# Fitting a minibinder to a charged helix-turn-helix surface

This site posed a problem of mixed chemistry. Lysines and an arginine lay among small polar residues and exposed nonpolar patches, so a binder had to accommodate charge, hydrogen bonding and packing together. The target was a helix-turn-helix domain-containing protein from Azospirillaceae, and the binder had 87 residues.

Target sequence: MAEQSVALPLSAGWLPILHQMVDSGALARMHPSAAALYIAIKRYADYHTGFVNISNKRLCEAIGVSKPTLMKARDSLIENGIISVVSNTYPTRYVLHERLHYYTAQRKPVAAIEFPYIPCFQPKILDTLRNQPLTLDQIGTTLTIGAVNVQVINVIDAAPVDKGKGR

Starting binder sequence: GIKEYPKEIEIKEDKLSRDYAQVFKLDDGRKVEVYVELDDDNNLTDGFVFLYIDDDGDSTDEGLSKEEKEELVKEAVELVEKYREEQ

This is the structural model for those sequences.
């Protein structure tokens, strides 16, 4: 037999999952199949737009569940703000939402930022947020990072009683 | 309305659920698949309705009113109850 090497294409694609999926408690609260569904939907996000167009049939095949189980898992993702569904799209169009929290020195959440998952922009968004920390006056505004609108949301009401403010 | 009632009931199962599945044809030609879920004690619980959108078995959970879905689930439950009584 001839000793001949044949170049075989490697499938090495990957997708990020932010720590907040676990740290927020969302993973623990969701339907048992919700994490699998999240991974499957996110796997098919368009690199440039972040939109996911995928049929119920394909999702059921990808995660090994029935249509009713798919719906329950999907409802969990929607209820936790992780995805939204664009009405009357065939195949169904999904948008994935990333959510990160900002904390006080006492580890109390004070703000959240939400932005769509768009694979080509996510590294820049995260790097920007990490290197240019949010200020309190930005809460309730929309920031633009690259081509992506990032929403800054107040996650707690009014600051705690300020015993040091008068100093 | 319903034009054609299912002649057979299929049991579909994954790791987390068991369902009776039935296909109805509506007067306007739409085909719908109705699931009636079983719990761990074999009680009938949730109903789910899917509208077929092509011949390849793809479907949507949209395109039917709440009232249409409720009526279809009611009909499906009645058929499952008859089926179970005959077993």
């Amino acid at each position: 037999m001839a000793e001949q090497s044949v170049a075989l294409p490697l499938s090495a694609g990957w997708l990020p999952i932010l720590h907040q999926m676990v740290d927020s408690g969302a993973l623990a609260r969701m339907h048992p199949s919700a994490a699998a569904l999240y991974i499957a939907i996110k796997r098919y996000a368009d690199y440039h737009t972040g939109f996911v167009n995928i049929s119920n049939k394909r999702l059921c095949e990808a995660i090994g569940v029935s249509k009713p189980t798919l719906m329950k898992a999907r409802d969990s993702l929607i209820e936790n703000g992780i995805i939204s569904v664009v009405s009357n799209t065939y195949p169904t169009r999904y948008v994935l939402h990333e959510r990160l929290h900002y904390y006080t020195a006492q580890r109390k959440p004070v703000a959240a930022i939400e932005f769509p998952y768009i694979p080509c922009f996510q590294p820049k968004i995260l790097d920007t947020l990490r290197n240019q920390p949010l200020t309190l006056d930005q809460i309730g505004t929309t920031l633009t990072i690259g081509a992506v609108n990032v929403q800054v949301i107040n996650v707690i009401d009014a600051a705690p009683v300020d015993k040091g403010k008068g100093r | 309305g319903i034009k054609e009632y299912p002649k057979e009931i299929e049991i579909k199962e994954d790791k987390l659920s068991r369902d009776y599945a039935q296909v109805f044809k509506l007067d306007d030609g739409r085909k719908v698949e109705v699931y009636v879920e079983l719990d761990d004690d074999n009680n009938l619980t949730d109903g789910f309705v899917f509208l077929y959108i092509d011949d390849d078995g793809d479907s949507t959970d949209e395109g039917l009113s709440k009232e249409e879905k409720e009526e279809l689930v009611k009909e499906a439950v009645e058929l499952v109850e008859k089926y179970r009584e005959e077993q």

Every structure and outcome here came from computational prediction, and none from the bench. Each step made substitutions in the current lead, the best binder up to that point, and was judged against it.

## 1. Y35E

Y35E left the binder's predicted hold far looser than that of the starting design. Y35, on the third strand, had rested against the target's K67 and P68, whereas the variant could not be placed with confidence. Glutamate complements lysine's charge, but it probably could not replace a broad ring covering the proline and the lysine's hydrocarbon stem.

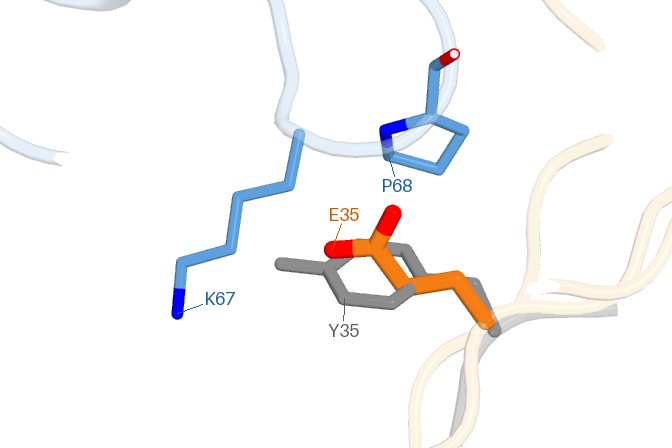
Y35E, laid onto the earlier design's pose near target K67 and P68, with the old side chain gray, the new one orange and target residues blue. Each close-up shows one of several predicted models, with close polar atoms joined by dashes; only those that persist from model to model count as bonds in the text.

## 2. L16M, Y35E, D46Y, D58E

The computed outcome for target engagement was a large loss. Binder L16 had packed against target P32, while D46 and D58 had only grazed the target. Again no reliable arrangement emerged. Y35E had been enough to cause that alone, so little could be learned about its companions.

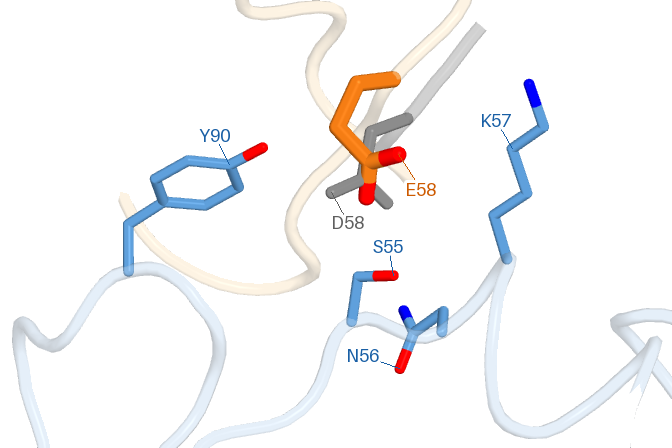
D58E near target S55, N56, K57 and Y90.

## 3. L16D, D19K, Y35A, D56T

Benchmarked against the current lead, this variant ranked lower for predicted binding. Binder D16 lost leucine's contact with target P32, and A35 scarcely reached P68. The new K19 still packed on P68 but brought positive charge close to target K72, while T56 preserved a backbone hydrogen bond to K57. Lost packing and repulsion were both plausible causes.

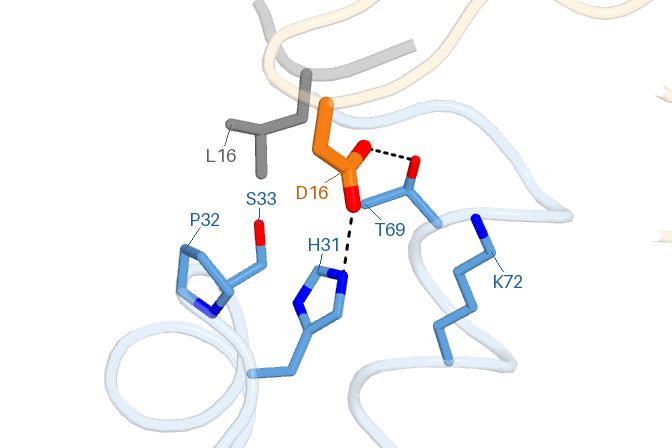
L16D near target H31, P32, S33, T69 and K72.

## 4. L16F

L16F tightened the modelled hold. In this binder loop, leucine had packed only on target P32, but phenylalanine spanned H31, P32 and T69. The broader ring apparently filled the patch well enough to outweigh the loss of binder S17's hydrogen bonds to S66 and T69. This variant became the current lead.

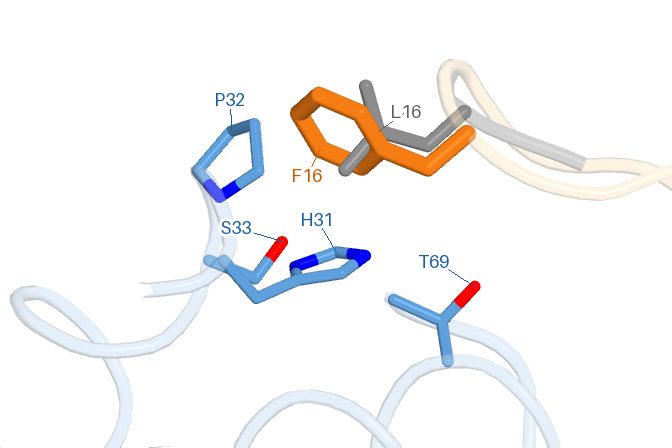
L16F beside target H31, P32, S33 and T69.

## 5. F48Y, I53V, E62Q, V77K

The predicted result for engagement was an improvement. Binder Y48 kept phenylalanine's contacts with target P68, M71 and K72. Q62, like the glutamate before it, packed on S87 and hydrogen-bonded to the N88 backbone. V53 met target Y90, which I53 had not steadily done in the current lead, while helical position 77 stayed out of contact.

Elsewhere, binder D58 engaged Y90 and D61 gained a hydrogen bond to N56, although some other contacts lapsed. No single substitution could be credited, and all four were carried forward.

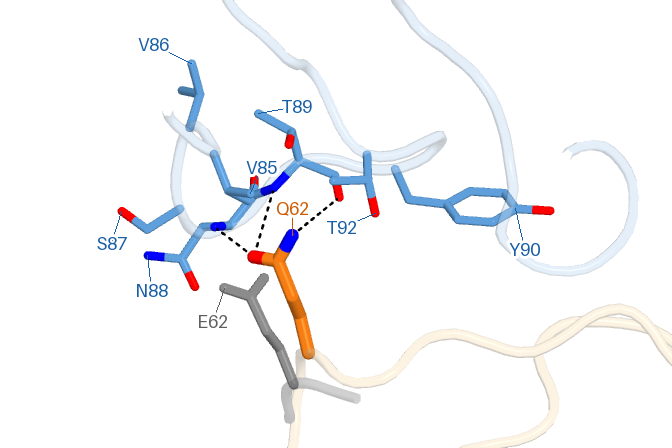
E62Q beside target S87, N88, T89 and Y90.

## 6. D14Y, S17T, D19E, Y35H

Set against the current lead, this variant ranked far lower for computed binding. Binder D14, on the first strand, had hydrogen-bonded to target S66 and T69, but tyrosine merely packed on V65 and S66. T17 and E19 made glancing contacts, and H35 still lay on K67 and P68. Binder F16 also lost its packing, suggesting that the whole region had been unsettled.

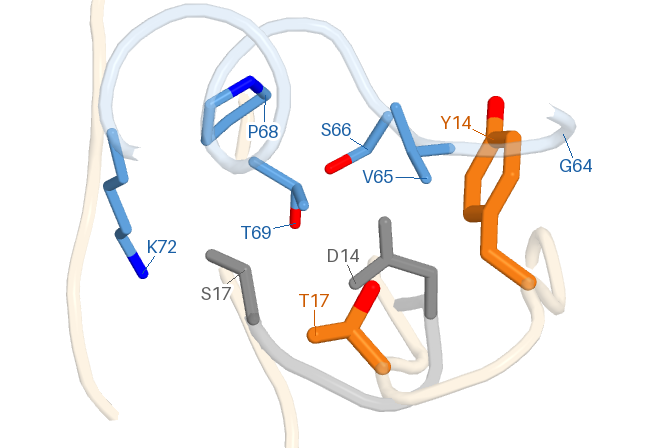
D14Y and S17T near target V65, S66, P68 and T69.

## 7. F50M

F50M loosened the predicted hold. On the fourth strand, methionine touched the same target residues as phenylalanine, K67 and M71, but binder D58 and D61 lost contacts with S55, Y90 and N56. Phenylalanine's particular size and rigidity may have helped seat that neighboring loop.

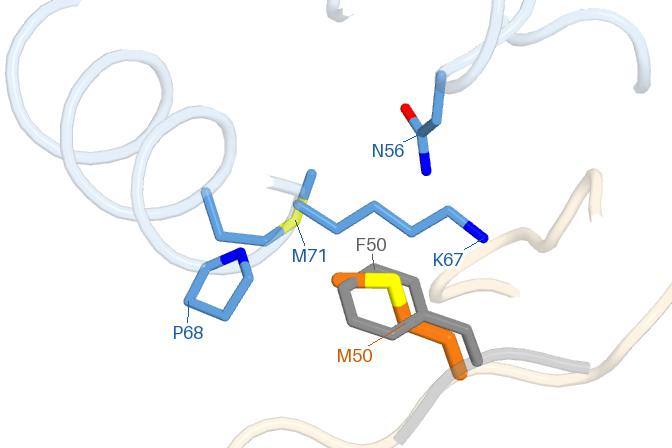
F50M among target N56, K67, P68 and M71.

## 8. Y52Q

Y52Q brought essentially no change in modelled engagement. Neither side chain at this fourth-strand position made lasting contact with the target, which probably explained the tolerance. The current lead was retained.

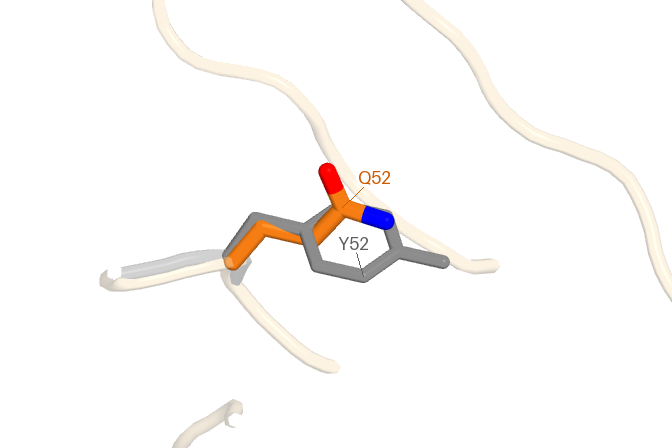
Y52Q, with no target residue close enough to draw.

## 9. D14L, G57K, D61Y, Q62Y

Compared with the current lead, this variant ranked far lower for predicted binding. Binder L14 traded hydrogen bonds for packing on target V65 and S66. Y61 kept contact with M71 but gave up aspartate's salt bridge to R74 and hydrogen bond to N56. Y62 shifted toward T89 and Y90, and the binder's new K57 only brushed the target's K57. The added bulk seemed a poor exchange for two well-partnered carboxylates.

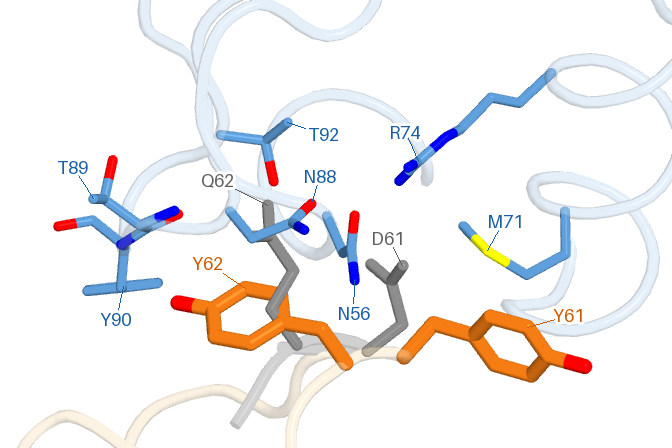
Q62Y and D61Y near target N56, M71, R74, N88, T89 and Y90.

## 10. D56E

D56E left the computed hold about as it was and was not kept. This binder loop residue hydrogen-bonded to target K57 through its backbone, so a longer side chain presumably mattered little.

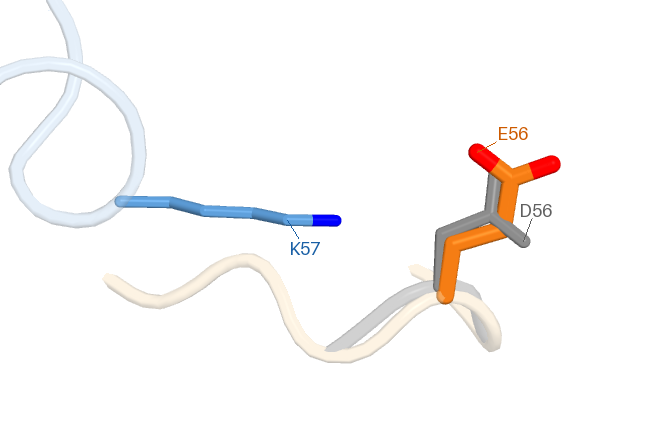
D56E beside target K57.

## 11. E10K, F16Y, L38V, L64F

The expected effect on engagement was negligible. Binder Y16 reproduced phenylalanine's packing on target H31, P32 and T69, along with the backbone hydrogen bond to K72 seen in the current lead. Either ring appeared to serve. The other three positions remained out of steady contact, and none of the four substitutions was adopted.

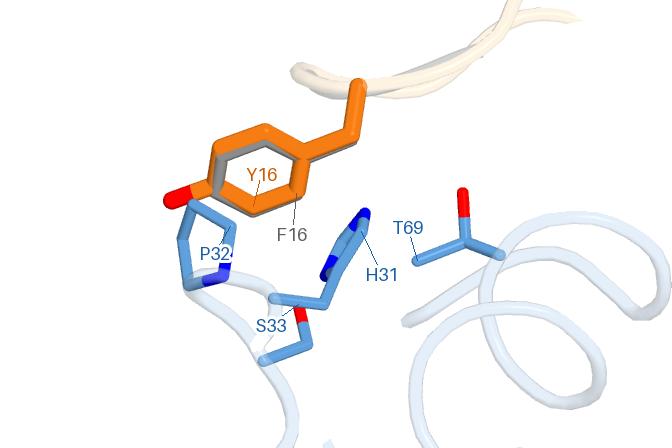
F16Y beside target H31, P32, S33 and T69.

## 12. D14A, E33Q, E37L, F50Y

Benchmarked against the current lead, this variant fell far behind in predicted binding. The substitutions removed binder D14's hydrogen-bonding group and the charges through which E33 and E37 paired with target K67 and K72. They also added a hydroxyl to the ring lying against M71. No trustworthy complex resulted, so the damage could not be apportioned.

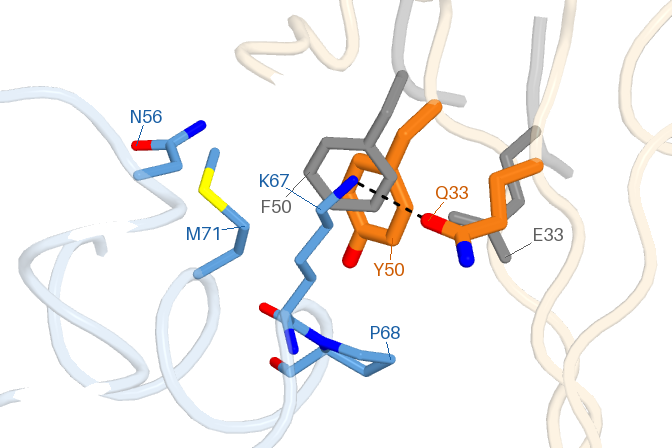
F50Y and E33Q near target N56, K67, P68 and M71.

## 13. F16Q, E37M, Y48L, F50W

These substitutions left the modelled hold much looser. Binder Q16 touched target H31 and hydrogen-bonded to S33, but no longer covered P32 or T69. M37 replaced the K72 salt bridge with packing, and L48 lost its contact with that lysine. W50 reached N56 as well as K67 and M71, yet this apparently did not compensate for the losses around P32 and K72.

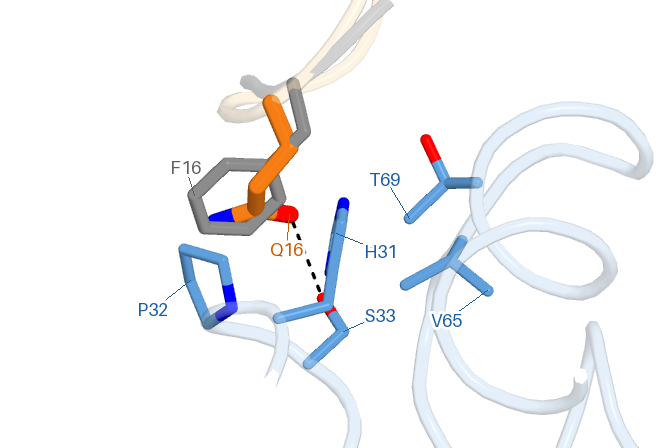
F16Q near target H31, P32, S33, V65 and T69.

## 14. D41N

The computed outcome of D41N for engagement was essentially no change. Neither residue in this binder loop had a steady target partner, so the charge was probably dispensable. The current lead stayed.

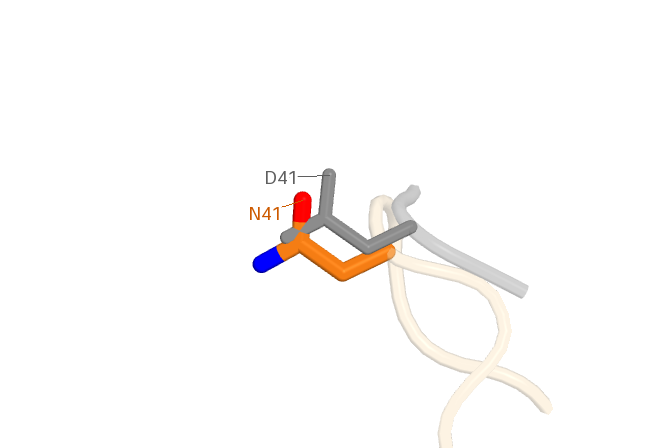
D41N, with no target residue near enough to show.

## 15. D14T, Y48M, D58E, D61E

Relative to the current lead, this variant ranked far lower for predicted binding. Binder M48 and E61 preserved their predecessors' contacts, while E58 lost a hydrogen bond to target Y90. T14 packed on V65 without bonding to S66 or T69, and F16 slipped from its patch onto V65. The echo of step 6 pointed toward position 14, though without isolating it.

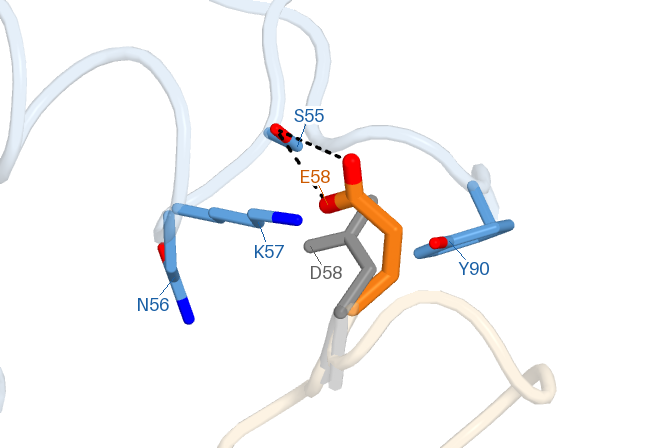
D58E beside target S55, N56, K57 and Y90.

## What the target asked of a binder

The best design came from step 5 and carried L16F, F48Y, I53V, E62Q and V77K. It surpassed the start in predicted binding, and its interface was modelled with confidence.

Final binder sequence: GIKEYPKEIEIKEDKFSRDYAQVFKLDDGRKVEVYVELDDDNNLTDGYVFLYVDDDGDSTDQGLSKEEKEELVKEAKELVEKYREEQ

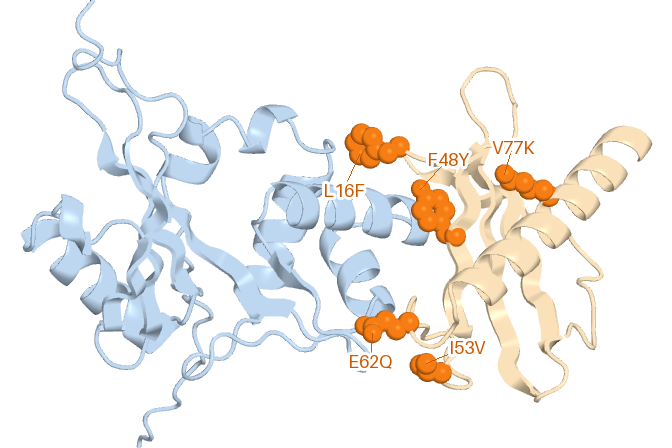
The final complex, with the target pale blue, the binder pale orange and side chains that differ from the start as orange spheres.

The predictions favored aromatic cover for the target's nonpolar surfaces. Single substitutions gave the clearest evidence, supporting binder F16 over H31, P32 and T69, Y35 over K67 and P68, and F50 against K67 and M71. Tyrosine also appeared acceptable at position 16, and either phenylalanine or tyrosine suited position 48, beside P68, M71 and K72.

Around those rings, the favored design placed acidic side chains. Binder D14 hydrogen-bonded to target S66 and T69, while E33, E37 and D61 paired with K67, K72 and R74, respectively. Binder V53, D58 and Q62 extended the interface toward target S87, N88 and Y90. Support for these positions was less direct, because they changed only in groups, but every variant lacking D14 fell sharply in predicted binding.

Overall, the predictions argued against removing the interface rings, trading partnered carboxylates for bulk, or bringing positive charge near target K72. They left more freedom at binder positions 41, 52 and 56, whose side chains had no steady partner on the target.